The starting design is an antibody Fv directed at a DUF1871 domain-containing protein from Bacillales.

Target sequence: MEEYILVKSIIDEWDPIGLLGLGCPDDEYLPEIRDIVALLPHAKSVDELALRIRQVFIKWFEEFLSIEKCYPVALKIWEAAKKT

Starting design: VH: EVQLLESGGGLVQPGGSLRLSCAASGFDIIKRRMSWVRQAPGKGLEWVSSIGRGEGSSYYADSVKGRFTISRDNSKNTLYLQMNSLRAEDTAVYYCARHRYGFDRGYNTFAVWGQGTTVTVSS VL: QAVLTQPASLSASPGASASLTCTLRSGISVGSYHIYWYQQKPGSPPQYLLRYKSDSNKQQGSGVPSRFSGSKDASANAGILLISGLQSEDEADYYCMIQQSASYVFGGGTKLTVL

Folding the sequences together gives this model.
Amino acid sequence: MEEYILVKSIIDEWDPIGLLGLGCPDDEYLPEIRDIVALLPHAKSVDELALRIRQVFIKWFEEFLSIEKCYPVALKIWEAAKKT
Amino acid sequence: EVQLLESGGGLVQPGGSLRLSCAASGFDIIKRRMSWVRQAPGKGLEWVSSIGRGEGSSYYADSVKGRFTISRDNSKNTLYLQMNSLRAEDTAVYYCARHRYGFDRGYNTFAVWGQGTTVTVSS
Amino acid sequence: QAVLTQPASLSASPGASASLTCTLRSGISVGSYHIYWYQQKPGSPPQYLLRYKSDSNKQQGSGVPSRFSGSKDASANAGILLISGLQSEDEADYYCMIQQSASYVFGGGTKLTVL
């Protein structure tokens, strides 16, 4: 639960599709956030976390997403998870 | 090819119940926000309900809260609207609509519509 | 709580321009909203035309001619759908819509007649 709130705050700020900026509901990224929280204990590095985050978003949106866009958010999540 | 096909409309008495279906093809219904929008005879469009992607939340217009329930069956790729305690003012054509979004394609609320199914609530 | 007001009807000549307005009620600002526009012909479902927030944040629907465009009149607190070079097939009902969090509010619609 604490990890969910943490990941949600970072993903929502990132808003990679722009959905929250369009005024979509607060839970719009729920599927991605739940998948990321579930995989977070198993990620062994920031690089792996970035790849996994990319895979999660491609799964749900079925569109290309570059790894370069995922590295900064993966680092934020990784560092925040270490502090908790 | 993306298609939405509504069914389940008909004639029902006030206080009755009806279940609408929207069969989707060309995409996975769990991956898109889906909505019901209705149009009373000779009137404009009214949003009724939406359901989020995955296990996302369901939302309802005030006029139908507590009476209507939106749901989907991902194994059948079908969206549903359970309508209970029907009233004369629920008489309308009911449309199923899909939201579309993507990284480079932007967001299109109600981008794809079905042909509609007619609900008539009359004593 | 948003209320959208559209004139019930509008007439314009072939080849002219039509300017369809969608006025937001007092207490909310058109500047804060994406204004969505839909066209509906008799016997058919509505079709998405375009979305307008600003000149840098807008989207044309797939296959929608460039003679359809969106704008805003801030002093009138209104979204505007401009249809230039009017053709007979543009005769239809036009609806505006805004999203407020999890809710969607349509205007009452404008019947455009091309004479």

All structures and outcomes here come from comparing computer-predicted interfaces, not from measurement. Numbering is sequential along each chain.

The heavy chain supplies most of the interface. Its K31 and R32 pair with target E62, while its R33 and R53 meet an acidic patch at target D27, E28 and E32. Aromatic residues of its CDR-H3 loop cover hydrophobic surface around target I17, L19 and F61. The light chain rests against target L22, G23 and P25.

## Candidate 1

Heavy-chain D104Y/R105K comes with light-chain H34I. Beforehand, the aspartate grazes target E63, the arginine forms a salt bridge with it, and the histidine lies against target L22. My read is a probable gain in predicted affinity, and this becomes the parent sequence, the base for further replacements.

Heavy-chain Y104 hydrogen-bonds to target W14 and the P16 backbone and contacts K69, while heavy-chain K105 only brushes target I17. Light-chain I34 stays on target L22. The tyrosine's reach may help, but its effect is not isolated.

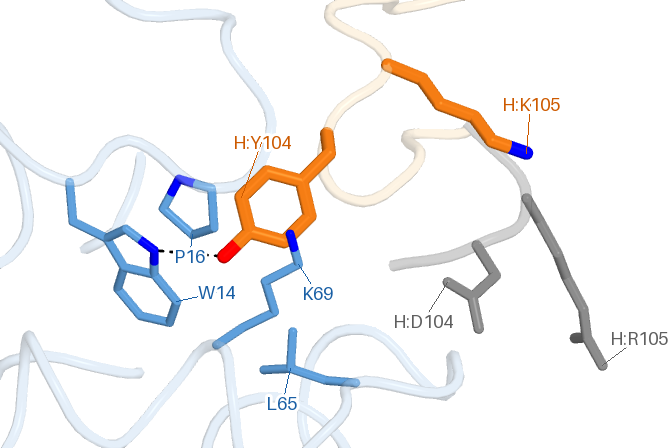
Heavy-chain D104Y/R105K near target W14, P16 and K69, with the old binder overlaid on the new pose, old side chains gray, new ones orange and target residues blue. Each close-up shows one of several predicted models, with close polar atoms joined by dashes; a bond that most other predictions lack is treated as absent in the text.

## Candidate 2

Heavy-chain K105R replaces the lysine that brushes target I17. This variant is predicted to bind worse, so the parent sequence stays. The arginine regains its salt bridge with target E63, which leaves the loss unexplained by contacts.

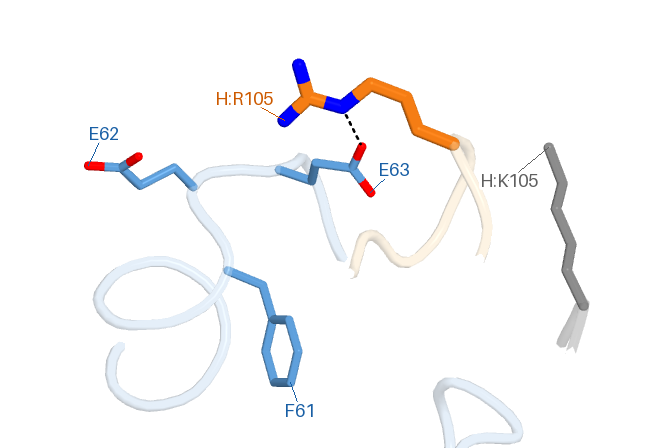
Heavy-chain K105R near target F61, E62 and E63, with the old binder overlaid on the new pose.

## Candidate 3

In heavy-chain Y101W/K105R/A111D, the outgoing tyrosine contacts target I17, L19 and F61 and hydrogen-bonds to E28. The lysine grazes target I17, and the alanine has no lasting contact. Predicted binding is weaker, and the set is dropped.

The tryptophan keeps only target L19 and F61, and neither other new residue engages. Losing the E28 bond may contribute.

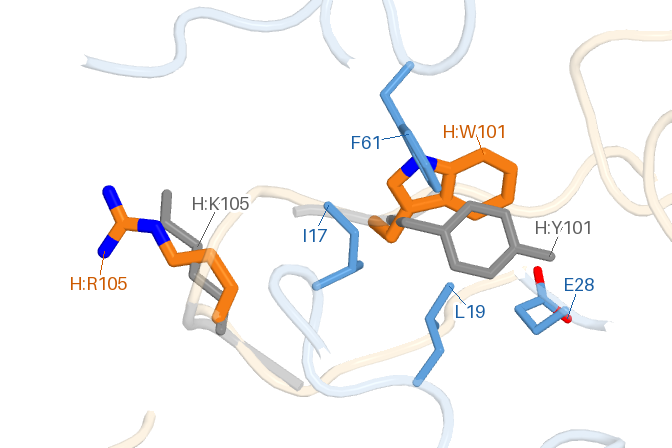
Heavy-chain Y101W/K105R with target I17, L19, E28 and F61.

## Candidate 4

Heavy-chain R33Y replaces an arginine paired with target E28. I read this as a probable large loss in modelled affinity, so the arginine stays. The tyrosine leans on target P25 instead, suggesting that ring packing cannot substitute for positive charge beside this acidic patch.

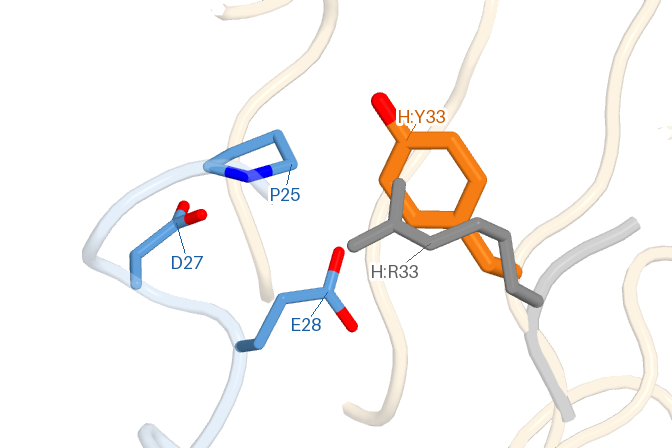
Heavy-chain R33Y with target P25, D27 and E28.

## Candidate 5

Heavy-chain R53I/G106S joins light-chain K53F. The arginine pairs with target E32, bonds to the E28 backbone and contacts P31 and F61. The glycine shares a backbone hydrogen bond with target I17, and the lysine skims target L22. For this variant, the interface is predicted to bind far worse, and the parent sequence stands.

The antibody cannot be placed reliably, so new contacts are unknown. Removing a well-connected arginine is a plausible cause, though any of the three could matter.

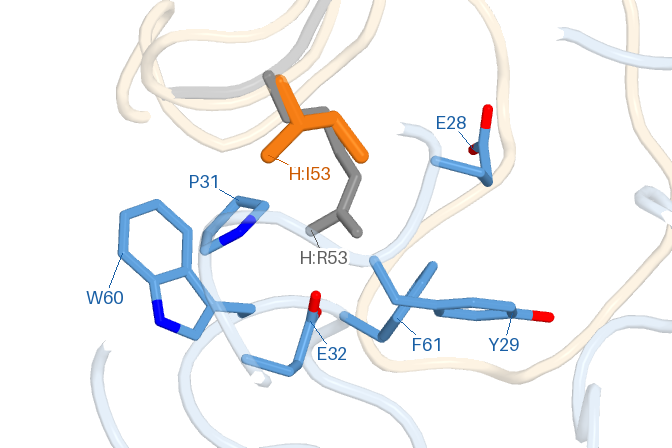
Heavy-chain R53I, overlaid on the parent pose, near target E28, P31, E32 and F61.

## Candidate 6

Heavy-chain K31I/R32Y accompanies light-chain Q99L. Both basic residues pair with target E62 and bond to the backbone along K59 to F61, while the glutamine touches target C24. Computed binding is much weaker, and nothing carries forward.

No trustworthy pose emerges. Leaving target E62 without either positive partner may be responsible, especially with acidic heavy-chain D28 nearby.

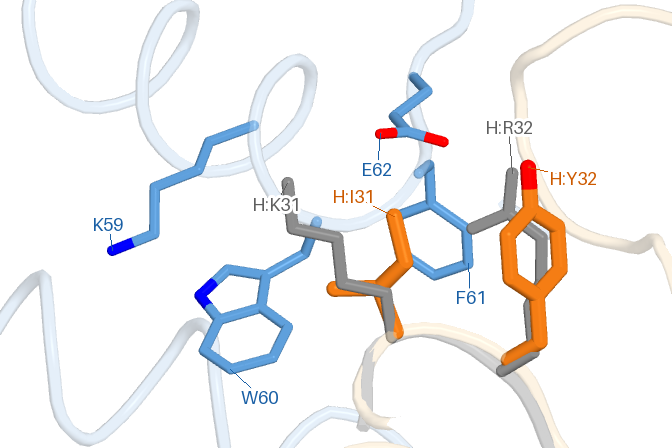
Heavy-chain K31I/R32Y, overlaid on the parent pose, near target K59, W60, F61 and E62.

## Candidate 7

Heavy-chain I30L/Y101W/G102K alters an isoleucine on target W60, the tyrosine bonded to target E28, and a glycine grazing target P16, I17 and E63. My read is a probable loss in predicted affinity, so the parent sequence remains.

The leucine keeps target W60 and the lysine reaches E63, but the tryptophan gives up L19 and E28. Replacing a flexible glycine might also disturb the loop.

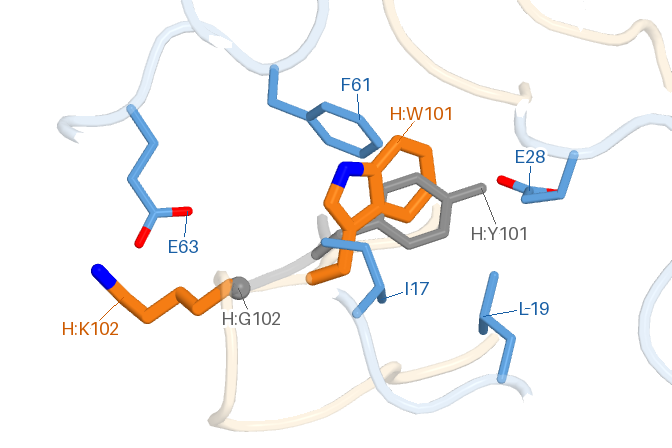
Heavy-chain Y101W/G102K with target I17, L19, E28, F61 and E63.

## Candidate 8

Heavy-chain S57T/Y107F comes with light-chain Q99F. The serine hydrogen-bonds to target D27, the tyrosine skims I17 and L19, and the glutamine touches C24. This variant is expected to bind about as well as the parent sequence and is not kept.

Threonine retains a bond to target D27, and both phenylalanines pack around G23 and C24. Losses elsewhere, including the salt bridge from heavy-chain E55 to target R34, may cancel the added packing.

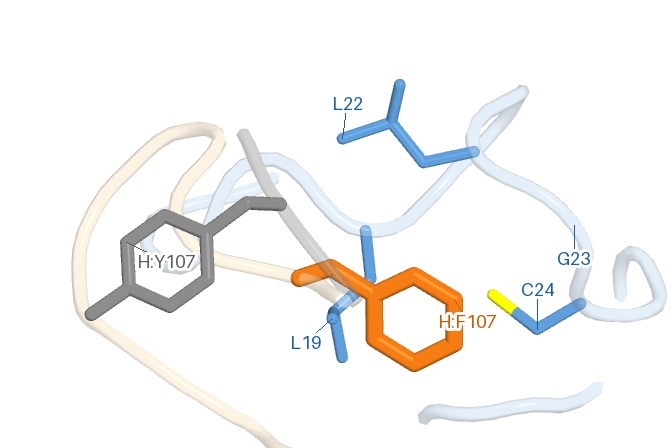
Heavy-chain Y107F with target L19, L22, G23 and C24.

## Candidate 9

Heavy-chain R100D/Y101W/K105R replaces an arginine without lasting contact, the tyrosine bonded to target E28, and the lysine near target I17. Predicted binding is stronger, making this the parent sequence.

The tryptophan lies against target L19, C24 and E28. Heavy-chain R105 pairs with target E63 and bonds to the F61 backbone, and heavy-chain Y104 now engages E63 too. Candidate 3 shares two of these replacements, so the aspartate at 100, despite having no steady target contact, may help arrange the loop. That comparison is imperfect because candidate 3 also carries heavy-chain A111D.

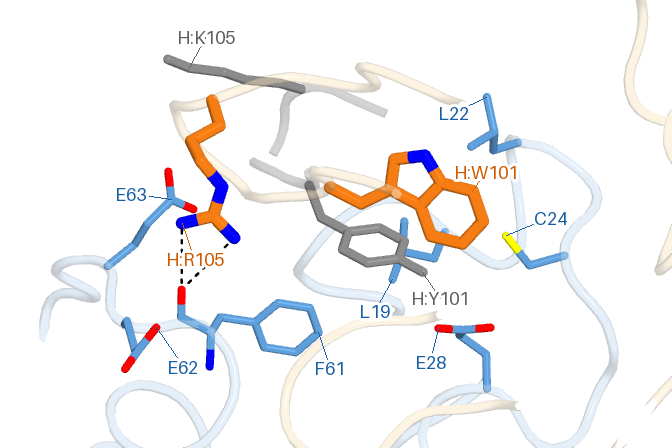
Heavy-chain Y101W/K105R with target L19, C24, E28, F61 and E63.

## Candidate 10

In heavy-chain G54M/S57Y/Y107I, the glycine grazes target P31 and W60, and the serine bonds to D27. The outgoing tyrosine bonds to the target I17 backbone and covers L19 and L22. I read a probable loss in computed affinity, and the set is dropped.

Methionine and the new tyrosine both reach target L30, but isoleucine keeps only L19. The extra packing apparently fails to repay the lost hydrogen bonds and two salt bridges lost nearby.

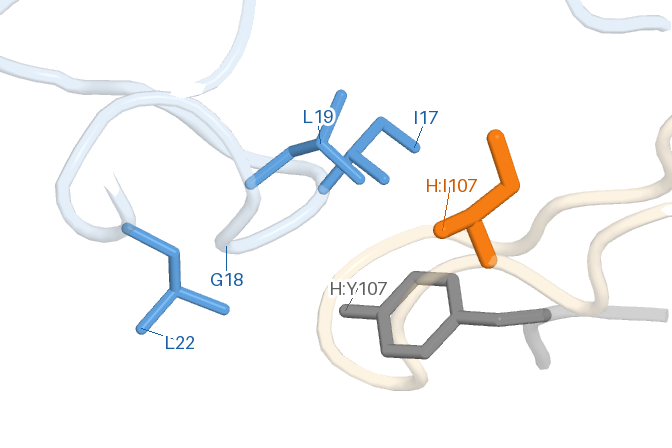
Heavy-chain Y107I with target I17, G18, L19 and L22.

## Candidate 11

Heavy-chain W101R replaces the ring lying against target L19, C24 and E28. For this variant, the interface is predicted to bind far worse, so tryptophan stays.

The arginine turns to target F61, and heavy-chain Y104 loses its hold on target E63. A flexible, charged side chain probably suits this partly hydrophobic site poorly.

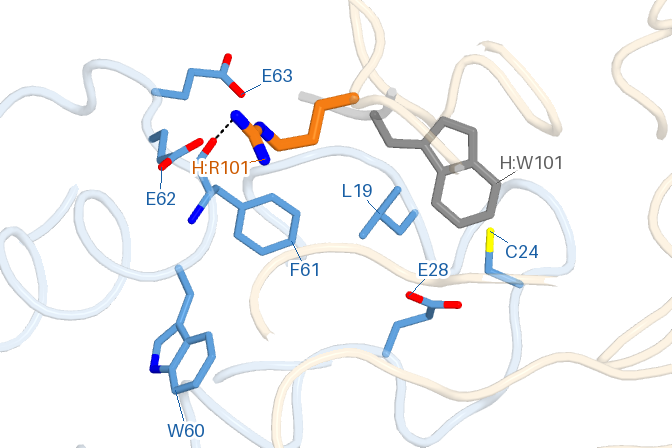
Heavy-chain W101R with target L19, C24, E28 and F61.

## Candidate 12

Light-chain I34H restores the starting histidine where isoleucine contacts target L22. Modelled binding is stronger, and this becomes the parent sequence. Histidine touches the same leucine, so contacts do not explain the gain. A replacement inherited as part of a group is worth retesting alone.

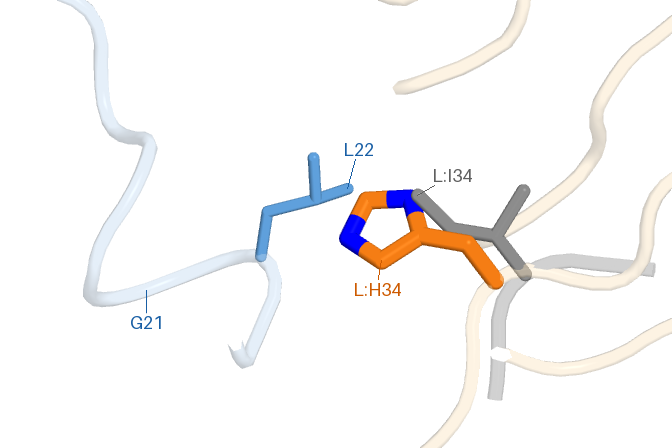
Light-chain I34H with target G21 and L22.

## Candidate 13

Heavy-chain W101Y exchanges the ring on target L19, C24 and E28. My read is probably no real difference in predicted affinity, and tryptophan is retained. Tyrosine covers target L19, L22 and C24, suggesting that either aromatic serves in this background.

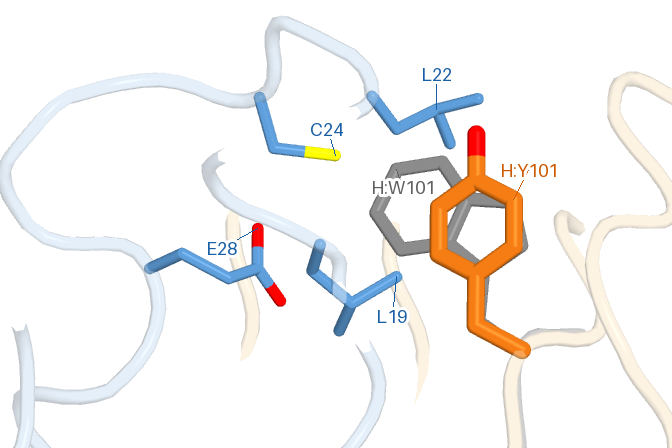
Heavy-chain W101Y with target L19, L22, C24 and E28.

## Candidate 14

Heavy-chain E55D/R105P joins light-chain Y104W. The glutamate pairs with target R34, the arginine holds target F61 and E63, and the tyrosine has no stable contact. This variant is expected to bind worse and is set aside.

Aspartate preserves the salt bridge and tryptophan reaches target P25, but proline disengages. Its lack of both charge and a backbone NH makes it the likeliest cause, though it is not tested alone.

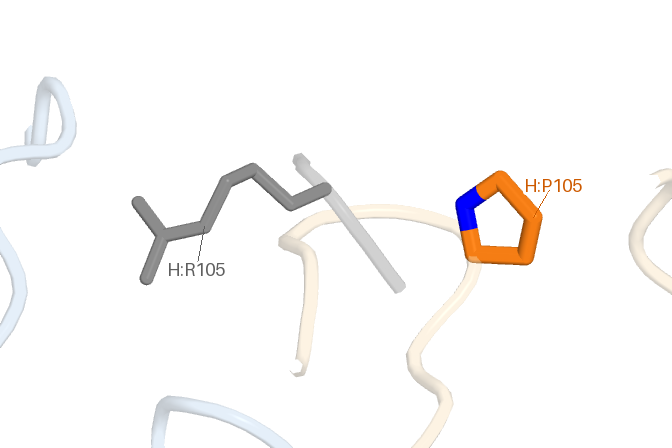
Heavy-chain R105P, with the old binder overlaid on the new pose and no target residue near enough to draw.

## Candidate 15

Heavy-chain W101Y/Y104G/T109N changes the tryptophan on target L19, C24 and E28, the tyrosine holding target E63, and a threonine without lasting contact. Predicted binding is much weaker, so the parent sequence stays.

The new tyrosine contacts target L19 and F61, glycine and asparagine hold nothing, and heavy-chain R105 loses hydrogen bonds. Since W101Y alone changes little, suspicion falls on the other two, with glycine perhaps loosening the loop.

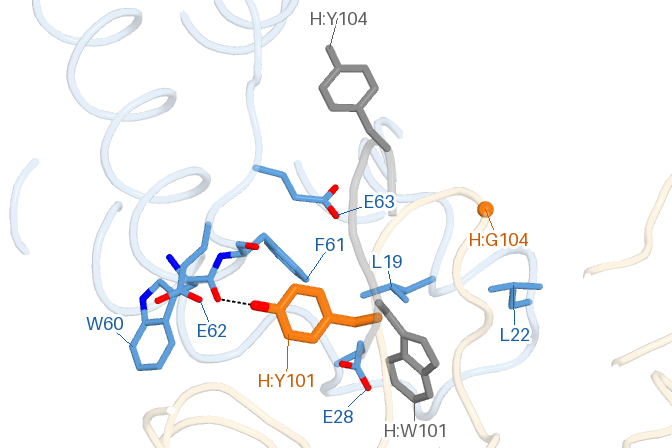
Heavy-chain W101Y/Y104G with target L19, E28, F61 and E63.

## Candidate 16

Heavy-chain R105Y replaces the arginine bonded to target E63 and the F61 backbone. I read a probable loss in modelled affinity, and arginine remains. Tyrosine still rests on target E63 but makes none of those polar bonds, which seem to matter in this version of the loop.

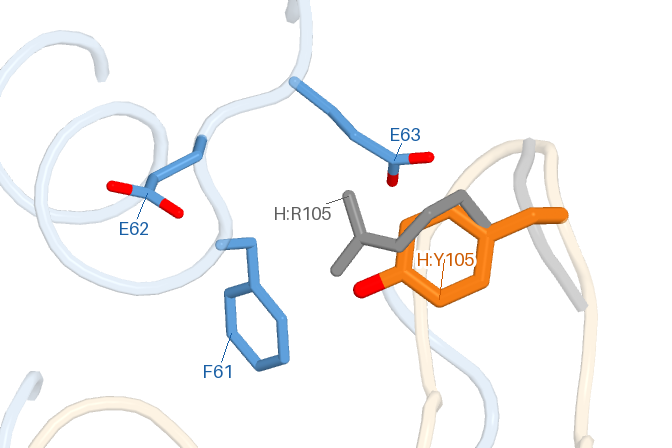
Heavy-chain R105Y with target F61, E62 and E63.

## Candidate 17

Heavy-chain Y104H changes a residue that lies against target E63 and bonds to it through its own backbone. Computed binding is about the same, so the parent sequence stands. Histidine keeps both interactions and adds a bond to the target F64 backbone, suggesting that either ring supports the loop.

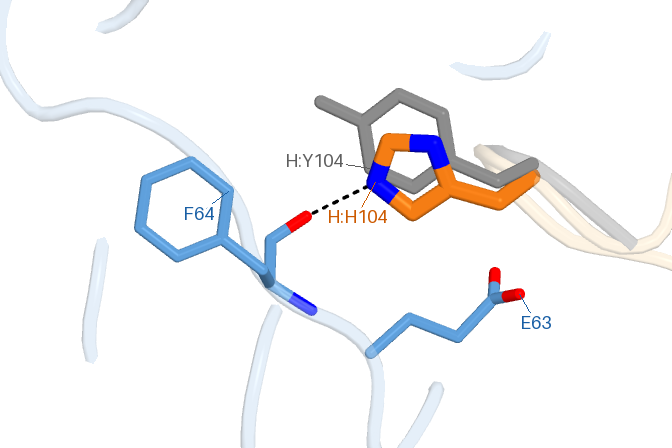
Heavy-chain Y104H with target E63 and F64.

## The resulting design

The best design overall is candidate 12: VH: EVQLLESGGGLVQPGGSLRLSCAASGFDIIKRRMSWVRQAPGKGLEWVSSIGRGEGSSYYADSVKGRFTISRDNSKNTLYLQMNSLRAEDTAVYYCARHDWGFYRGYNTFAVWGQGTTVTVSS VL: QAVLTQPASLSASPGASASLTCTLRSGISVGSYHIYWYQQKPGSPPQYLLRYKSDSNKQQGSGVPSRFSGSKDASANAGILLISGLQSEDEADYYCMIQQSASYVFGGGTKLTVL

It differs from the start by heavy-chain R100D/Y101W/D104Y and is predicted to bind far better, with a confidently modelled interface.

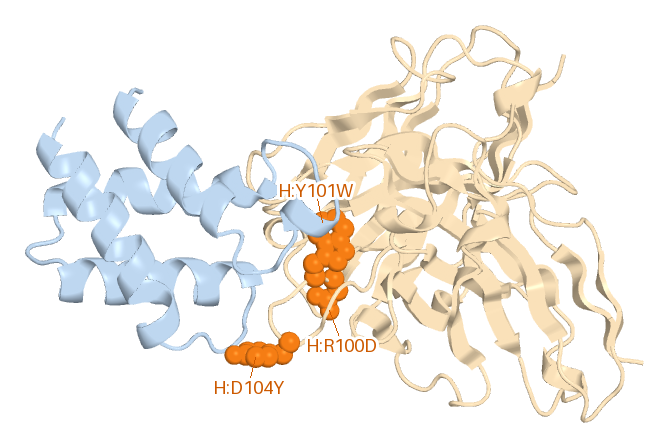
The whole final complex, with the target pale blue, the binder pale orange and side chains that differ from the start as orange spheres.

The predictions favor positive charge facing the target's acids: heavy-chain K31 and R32 at target E62, and heavy-chain R33 and R53 at target E28 and E32. Of these, only R33 is tested alone. Heavy-chain R105 at target E63 is favored in the loop containing D100 and W101, but not in every background.

On the hydrophobic surface, they favor tryptophan or tyrosine at heavy-chain 101, flanked by the retained F103 and Y107, and histidine over isoleucine at light-chain 34. Tyrosine or histidine suits heavy-chain 104. They argue against trading the basic anchors for uncharged bulk, placing arginine at heavy-chain 101 and, less certainly, putting glycine at heavy-chain 104 or proline at 105.